The target is the outer membrane lipoprotein carrier protein LolA from Bacteroidota.

Target sequence: MNIFYLFIGTYISVAYIYPAENRSLADLTLPESPGHTTAAIHADTSKWTADFLELQKAITTGNKSALKSFIDFPIKNKGNEIWYIADSRLVMEIDPKEIKPFTEADYDKYFSSIFAMDLRKTFEKLDAEEFFRTGKSTGPEIEVVKGSKSKLKAIYDKGRKKITLSLFSTGKDFSAYAIMYEFDIMPDQKIKFRQVYLSE

Starting minibinder: LRIMVKFMLQKLEFLKQNPHLTDDEKKKIQKKIDDLKKKFNDVMDSDDDDDDKDKKLMKILEEAFDLMEKYKKIVEKRQ

Here is the predicted structure of the unmutated complex.
């Protein structure tokens, strides 16, 4: 059960991104959170904005093969966060040390579980030009299936060269949760998927 | 545990939309989803301490896993 506590506690503090690493002063609650950047992105001079549009297209069309180009296998997650989304029962039933890194074969098997219809429908409606202009965008709330609504928020962290997609979902008769998709912007301006995890 | 219950209940809602399920199967799944949501809300609204809540949430989660596995197997057979 410590996995669920660490999983939840770690991701609740993800708004600060670096809960353990940068506390030389006292705590990470600085006046300006390092995870939030509003810096404009020059769409016509940046390869990563073009790569982001290809990512959006790959996810929204469910193009399993195209999306694979954004992933370096195996995916190594501290605490096996992707496995909680891919195969929740597996992670809960075996020793965390025995869970292997997430391979290309696992991606082929679990693609639809990780990049599901809630992400695909909400990402289609995300305004990429607003995201490039301001460093953030929140899409409309969409009823993915009857009684279940989701919306997607994209945030660019210029200082860390990271993009976070936050997929917020609510269901009938229970409170919201989020699925967080994290990507690195590499030195060559390519986007690489790094992590997915559950949050509240 | 509560995040996992919410996530699994959402996944069951997605499974219920599968076109390879019959109308009767969809109704059975919805009834079980509604029952699990009620159990979840009852646990969260209860005066139980955290350890007792976690035990009850784990039982709800196992029921959700069993339901998912049962109907995923049925769908996979029909595809």
């Amino acid at each position: 059960m410590n996995i669920f506590y660490l999983f939840i506690g770690t991701y609740i503090s993800v708004a600060y991104i670096y809960p353990a690493e940068n506390r030389s002063l006292a705590d990470l609650t600085l006046p300006e959170s390092p995870g939030h950047t509003t810096a404009a992105i020059h769409a016509d001079t940046s390869k990563w904005t073009a790569d982001f549009l290809e990512l959006q297209k790959a996810i929204t069309t469910g193009n399993k093969s195209a999306l694979k180009s954004f992933i370096d296998f195996p995916i190594k997650n501290k605490g096996n966060e992707i496995w909680y989304i891919a195969d929740s029962r597996l992670v809960m039933e075996i020793d965390p040390k025995e869970i292997k890194p997430f391979t290309e074969a696992d991606y082929d098997k679990y693609f639809s579980s990780i990049f599901a219809m809630d992400l695909r429908k909400t990402f289609e409606k995300l305004d990429a030009e607003e995201f490039f202009r301001t460093g953030k965008s929140t899409g409309p709330e969409i009823e993915v299936v009857k009684g279940s609504k989701s919306k997607l928020k994209a945030i660019y962290d210029k200082g860390r060269k990271k993009i976070t997609l936050s997929l917020f979902s609510t269901g009938k008769d229970f409170s919201a949760y989020a699925i967080m998709y994290e990507f690195d912007i590499m030195p060559d301006q390519k986007i690489k998927f790094r992590q997915v995890y559950l949050s509240e | 545990l509560r995040i996992m219950v919410k996530f699994m209940l959402q996944k069951l809602e997605f499974l219920k939309q599968n076109p390879h399920l019959t109308d009767d199967e969809k109704k059975k799944i919805q009834k079980k989803i509604d029952d699990l949501k009620k159990k979840f809300n009852d646990v969260m609204d209860s005066d139980d301490d955290d350890d007792d809540k976690d035990k009850k949430l784990m039982k709800i989660l196992e029921e959700a896993f069993d339901l998912m596995e049962k109907y995923k197997k049925i769908v996979e057979k029909r595809q």

Every structure and every effect on binding described here is a computed prediction, not a measurement.

## Mutant 1

Note on p.Lys6Val/p.Glu62Trp: predicted affinity falls far below that of the incumbent, the best design so far and initially the starting one. Binder Lys6, on helix 1, lies against target Phe174 and Tyr177, hydrogen-bonds to Ser175 and the Ala176 backbone, and pairs with Glu200. Binder Glu62, on helix 3, pairs with target Arg89. Neither replacement can form these salt bridges, and no reliable pose emerges.

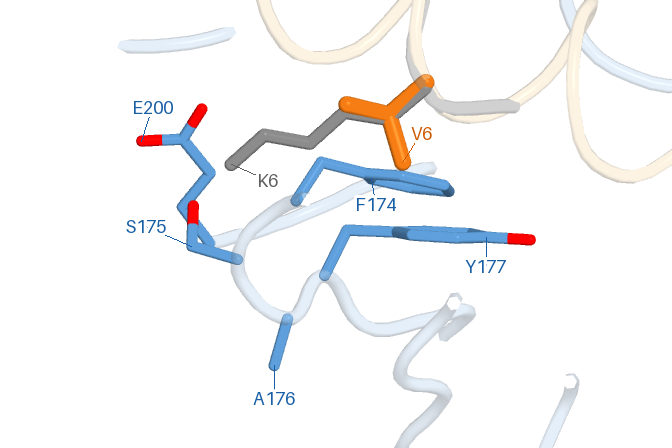
The p.Lys6Val variant overlaid on the earlier pose near target Phe174, Tyr177 and Glu200, with the old side chain gray, the new one orange and target residues blue. These views use one predicted model apiece and draw its polar contacts as dashes; the text goes by what most predictions agree on, which may be fewer bonds.

## Mutant 2

According to the prediction, p.Met4Leu/p.Glu13Met binds worse than the incumbent. The binder docks differently: its residue 4 leaves target Tyr84 and Ser88 for Phe174 and Tyr177, while its residue 13, formerly grazing target Val145 and Lys146, meets Met92. A more hydrophobic helix 1 may encourage this alternative placement.

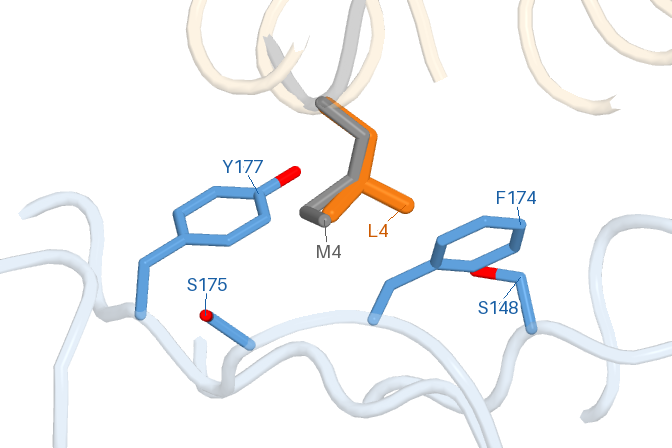
The p.Met4Leu site by target Phe174 and Tyr177, with the old binder overlaid on the new pose.

## Mutant 3

Modelling places p.Lys11Ile/p.Asp66Trp far below the incumbent. The hydrophobic replacements cannot supply binder Lys11's hydrogen bond to the target Ser113 backbone or binder Asp66's salt bridge to target Arg89. With no dependable pose, their effects cannot be separated.

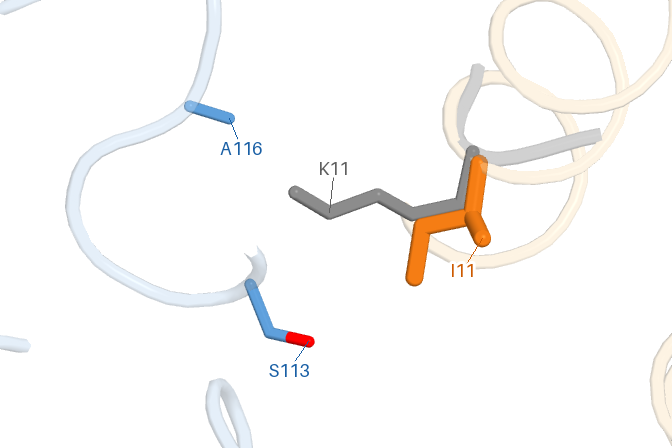
The p.Lys11Ile variant overlaid on the earlier pose near target Ser113 and Ala116.

## Mutant 4

For p.Phe7Leu/p.Glu13Met versus the incumbent, the predicted advantage goes to the incumbent. Binder Phe7 sits among target Ile85, Tyr177, Ile179 and Leu198; leucine keeps only Tyr177 and Leu198. The docking changes and binder Met13 again finds target Met92, making this shared mutation a suspect.

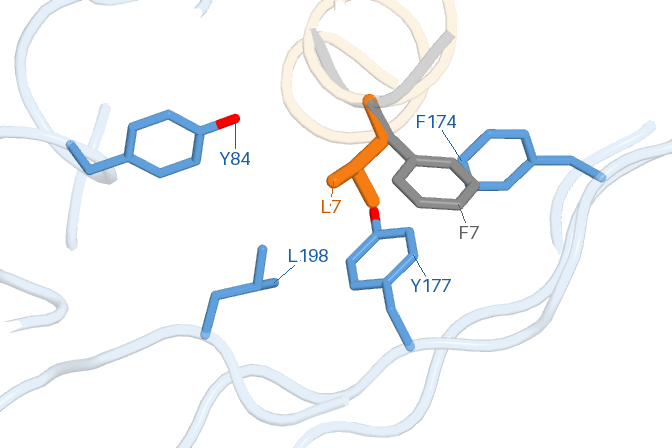
The p.Phe7Leu site by target Tyr177 and Leu198, with the old binder overlaid on the new pose.

## Mutant 5

Note on p.Met8Tyr/p.Asp66Glu: predicted affinity is about unchanged, so the incumbent stays. Binder Tyr8 rests on target Ser88, which methionine only brushed, but binder residues 62 and 66 both lose their salt bridges to target Arg89. Either the effects offset each other or those bridges matter little.

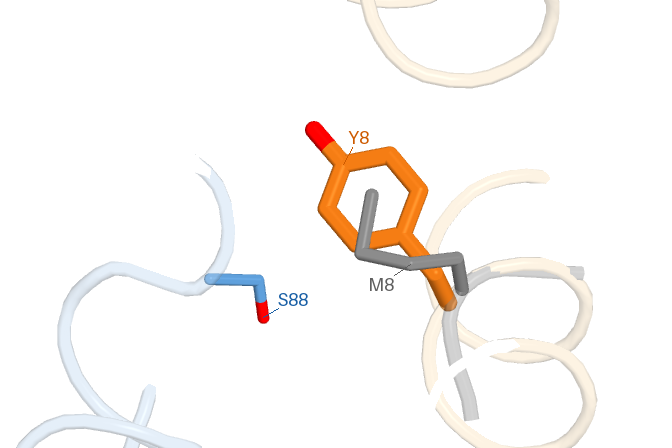
The p.Met8Tyr site beside target Ser88.

## Mutant 6

The p.Phe14Val/p.Phe65Tyr mutant is predicted to bind worse than the incumbent. Binder Phe14 covers target Met117, Asp118, Val144 and Val145; valine, probably too small for this patch, touches Val145 and Tyr18 in a shifted pose. Binder Tyr65 keeps target Arg89 and Met92 but loses Ser88, and the polar links of binder Lys11 and Glu62 disappear.

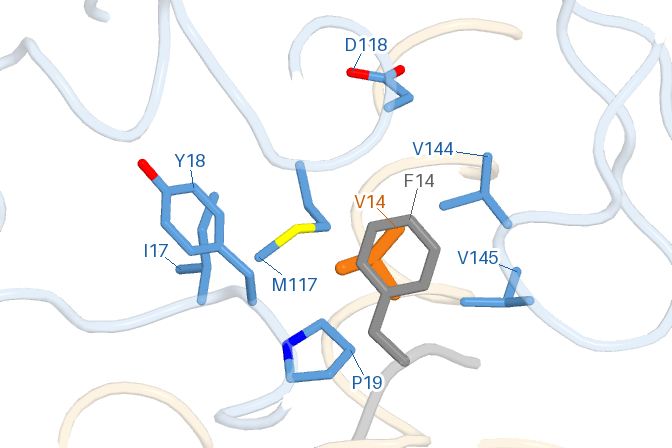
The p.Phe14Val site with target Tyr18, Met117, Asp118, Val144 and Val145.

## Mutant 7

Modelling puts p.Phe40Met/p.Asp66Asn below the incumbent. Binder Met40, on helix 2, still meets target Phe174, though without an aromatic ring, and neutral Asn66 lets go of target Arg89. The pose shifts, also parting binder Phe14 from target Met117, and binder Leu61 from target Met92.

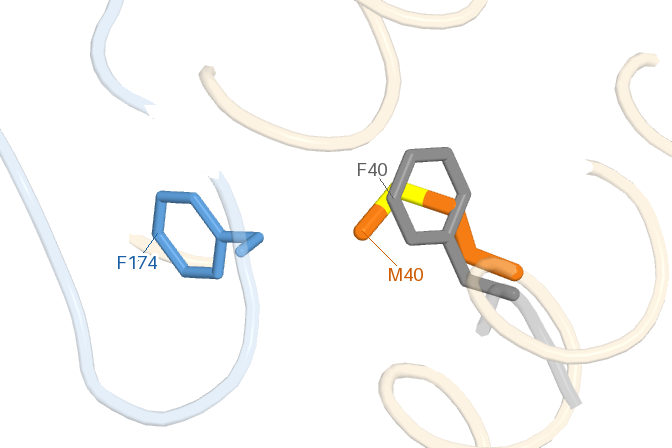
The p.Phe40Met site beside target Phe174.

## Mutant 8

For p.Ile3Val/p.Phe65Leu versus the incumbent, the predicted advantage goes to the mutant, which becomes the incumbent. Binder Val3 keeps target Leu198 and Glu200 and trades Ser199 for Tyr177. Binder Leu65 retains phenylalanine's partners, target Ser88, Arg89 and Met92. Smaller side chains may let the helices seat better, although neither mutation is tested alone. The gain comes despite binder Glu62 losing its salt bridge.

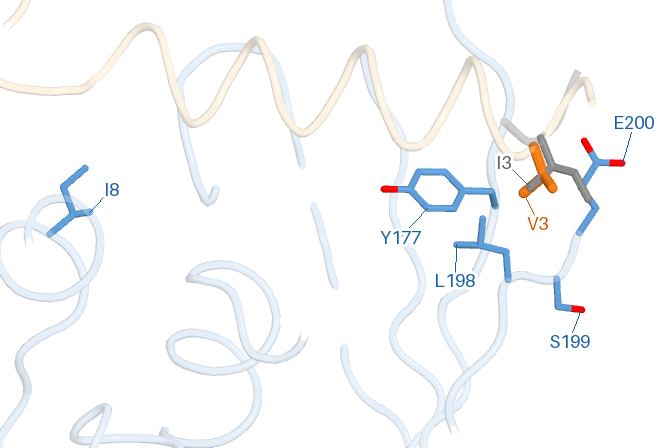
The p.Ile3Val site with target Tyr177, Leu198, Ser199 and Glu200.

## Mutant 9

Note on p.Phe7Tyr/p.Gln17Ala: predicted affinity improves, and both mutations join the incumbent. Binder Tyr7 preserves the ring's hydrophobic contacts and adds hydrogen bonds to the target backbone at Ile85 and Ser113. A hydroxyl plausibly suits a pocket lined by exposed backbone. Binder Ala17 still touches target Val145 and may contribute, as may a new hydrogen bond from binder Lys37 to the target Lys172 backbone.

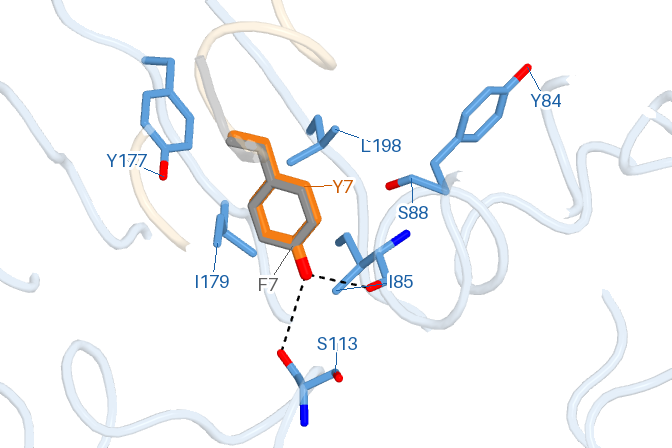
The p.Phe7Tyr site among target Ile85, Ser113, Tyr177, Ile179 and Leu198.

## Mutant 10

According to the prediction, p.Leu65Met/p.Glu69Lys binds far worse than the incumbent. Binder Met65 keeps leucine's partners, but Lys69 replaces a salt bridge to target Arg89 with a glancing contact between like charges. The charge reversal is the likelier cause. Binder Met4 also loses contact with target Val91.

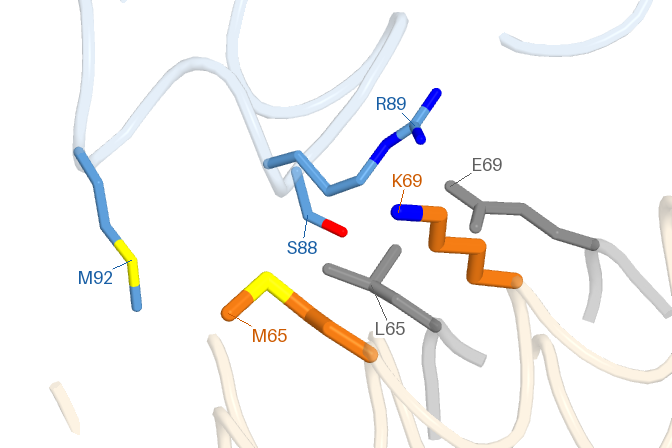
The p.Leu65Met/p.Glu69Lys sites with target Ser88, Arg89 and Met92.

## Mutant 11

Modelling places p.Phe40Ile/p.Glu69Ile far below the incumbent, without a trustworthy pose. The binder gives up both the ring that meets target Phe174 and the acid at position 69 that pairs with target Arg89. Isoleucine's β-branching could also strain the helices.

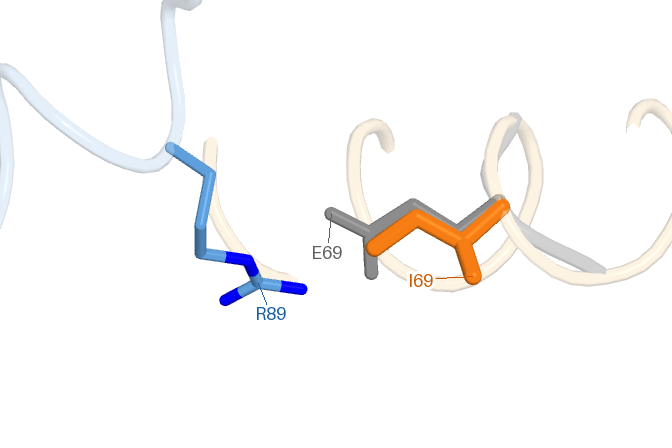
The p.Glu69Ile variant overlaid on the earlier pose near target Arg89.

## Mutant 12

For p.Val3Tyr/p.Leu65Phe versus the incumbent, the prediction strongly favors the incumbent. Binder Tyr3 gains a hydrogen bond to target Glu200 but loses Tyr177, while binder Phe65 keeps leucine's partners. The pose shifts, loosening binder Arg2 from target Glu200 and binder Met4 from target Val91. Since the starting design accommodated Phe65, bulk at position 3 is the stronger suspect.

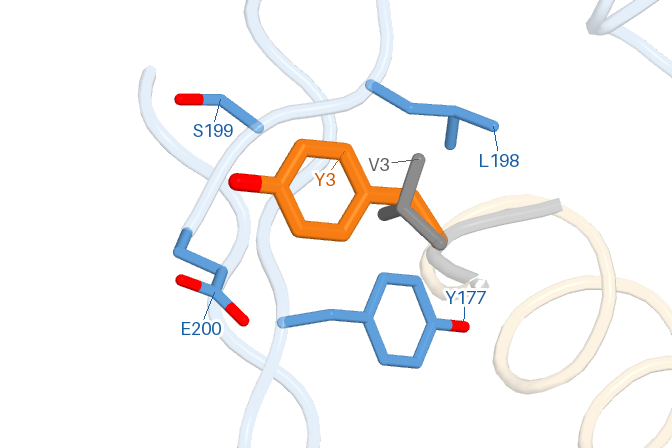
The p.Val3Tyr site with target Tyr177, Leu198, Ser199 and Glu200.

## Mutant 13

Note on p.Lys11Arg/p.Lys77Ala: predicted affinity rises, and this mutant becomes the incumbent. Binder Arg11 keeps the hydrogen bond to the target Ser113 backbone and adds a salt bridge to Asp118, as its broad guanidinium group can serve two partners. Binder position 77 makes no lasting target contact either way, so arginine is the more probable source of the gain.

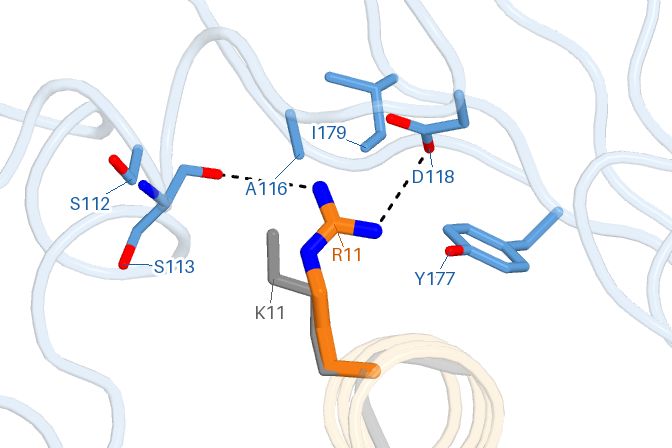
The p.Lys11Arg site with target Ser113, Ala116 and Asp118.

## Mutant 14

The p.Glu13Arg/p.Leu65His mutant is predicted to bind far worse than the incumbent, and no convincing pose is found. Binder Glu13 only skirts the target from Val145 to Ser148, but arginine could be repelled by Lys146 there. Binder His65 puts a polar ring where leucine lay against target Ser88, Arg89 and Met92.

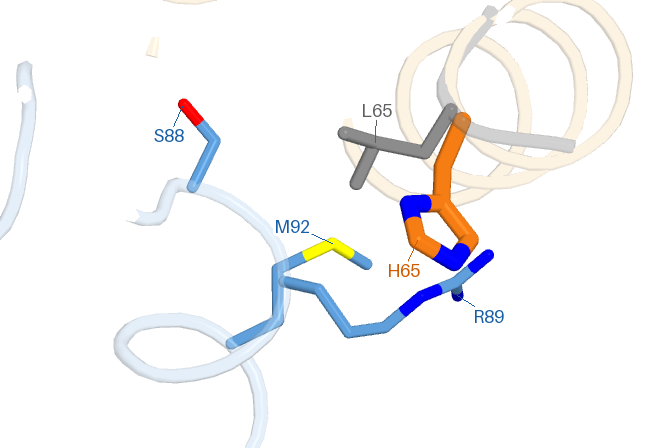
The p.Leu65His variant overlaid on the earlier pose near target Ser88, Arg89 and Met92.

## Mutant 15

Modelling puts p.Arg11Met/p.Glu62Gln far below the incumbent. Binder Met11 loses both polar links and merely brushes target Phe4, whereas binder Gln62 rests on target Met92 as glutamate now does. The pose shifts, separating binder Gln10 from target Ser169 and binder Phe14 from target Met117. Together with mutant 3, this suggests that position 11 needs a basic hydrogen-bond donor.

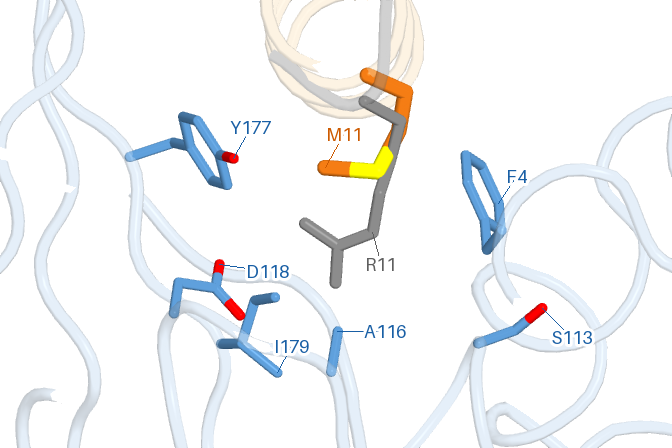
The p.Arg11Met site with target Phe4, Ser113 and Asp118.

## Mutant 16

For p.Glu13Arg/p.Glu62Leu versus the incumbent, the predicted advantage lies with the incumbent. Binder Leu62 stays on target Met92. Binder Arg13 now lies against target Phe174, apparently displacing binder Lys6, Leu9 and Phe40, which all lose that contact. A new salt bridge from binder Lys37 to target Asp173 does not seem to compensate.

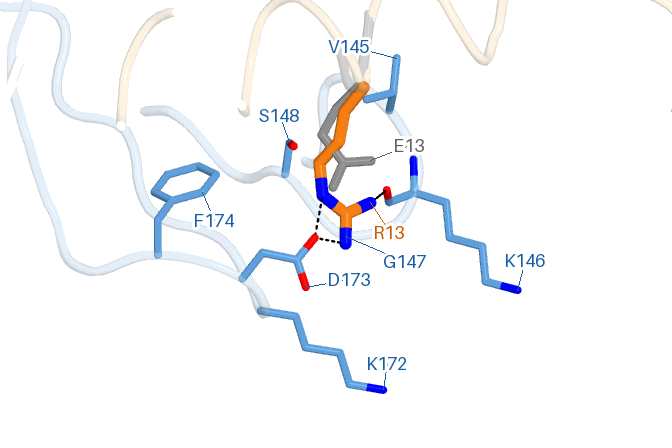
The p.Glu13Arg site with target Val145, Lys146, Asp173 and Phe174.

## Mutant 17

Note on p.Tyr7Leu/p.Asn41Lys: predicted affinity is roughly level, and the incumbent stays. Binder Leu7 loses target Ile179 and the hydrogen bond to Ile85, while binder Lys41 drops asparagine's bond to the target Asp173 backbone. Binder Lys6 rearranges its hydrogen bonds, and Arg11 loses its salt bridge. The contacts do not explain the tie, which cautions against treating Tyr7 as essential.

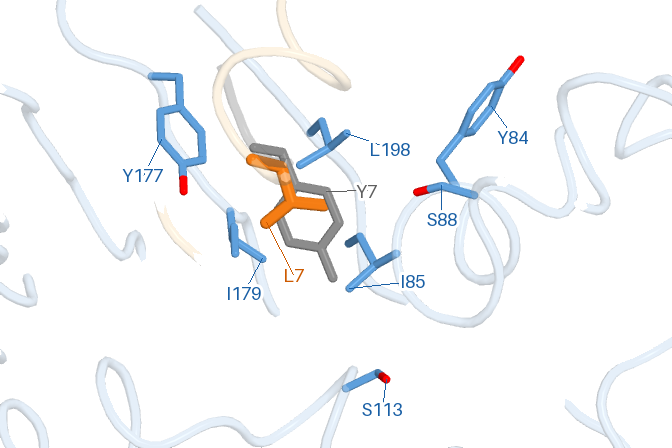
The p.Tyr7Leu site among target Ile85, Tyr177, Ile179 and Leu198.

## Mutant 18

According to the prediction, p.Arg2Gln/p.Leu61Met binds about as well as the incumbent, which is retained. Binder Gln2 touches target Glu200 without arginine's salt bridge, and binder Met61 takes leucine's place on target Met92. Binder Arg11 loses its backbone hydrogen bond. Both mutated positions appear tolerant of these substitutions.

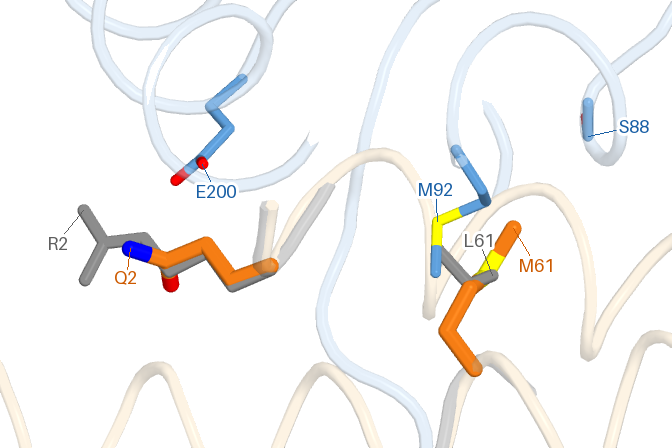
The p.Arg2Gln/p.Leu61Met sites with target Ser88, Met92 and Glu200, the old binder overlaid on the new pose.

## The resulting design

The best design is mutant 13, carrying p.Ile3Val/p.Phe7Tyr/p.Lys11Arg/p.Gln17Ala/p.Phe65Leu/p.Lys77Ala. It is predicted to bind far better than the starting design, with a confidently modelled interface.

Final sequence: LRVMVKYMLQRLEFLKANPHLTDDEKKKIQKKIDDLKKKFNDVMDSDDDDDDKDKKLMKILEEALDLMEKYKKIVEARQ

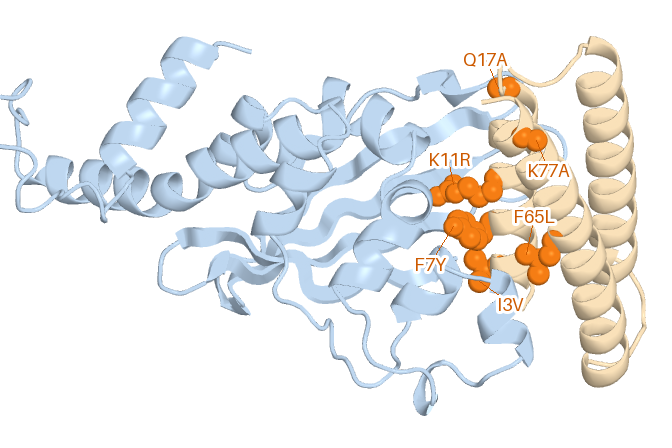
The final complex, with the target pale blue, the binder pale orange and side chains that differ from the start as orange spheres.

## What the target wants

The predictions favor a binder whose helix 1 carries most of the interface, although paired mutations make each assignment an inference. Position 3 suits a compact hydrophobe such as valine beside target Leu198. Position 7 needs hydrophobic bulk near target Ile85 and Tyr177, with tyrosine adding a backbone bond and leucine tolerated in one setting. Position 14 favors a large ring over target Met117, Val144 and Val145. Lys6 serves target Ser175, Ala176 and Glu200, and Arg11 links target Ser113 and Asp118.

On helix 2, the predictions favor keeping Phe40 against target Phe174. On helix 3, they favor leucine at 65 against target Met92 and an acid at 69 facing target Arg89; the salt bridges from binder positions 2, 62 and 66 look more dispensable.

The changes to avoid, each seen in mutants with lower predicted affinity, are a bulky ring at binder position 3, hydrophobes at 6 or 11, methionine or arginine at 13, a small side chain at 14, polar rings at 65, and loss of the negative charge at 66 or 69.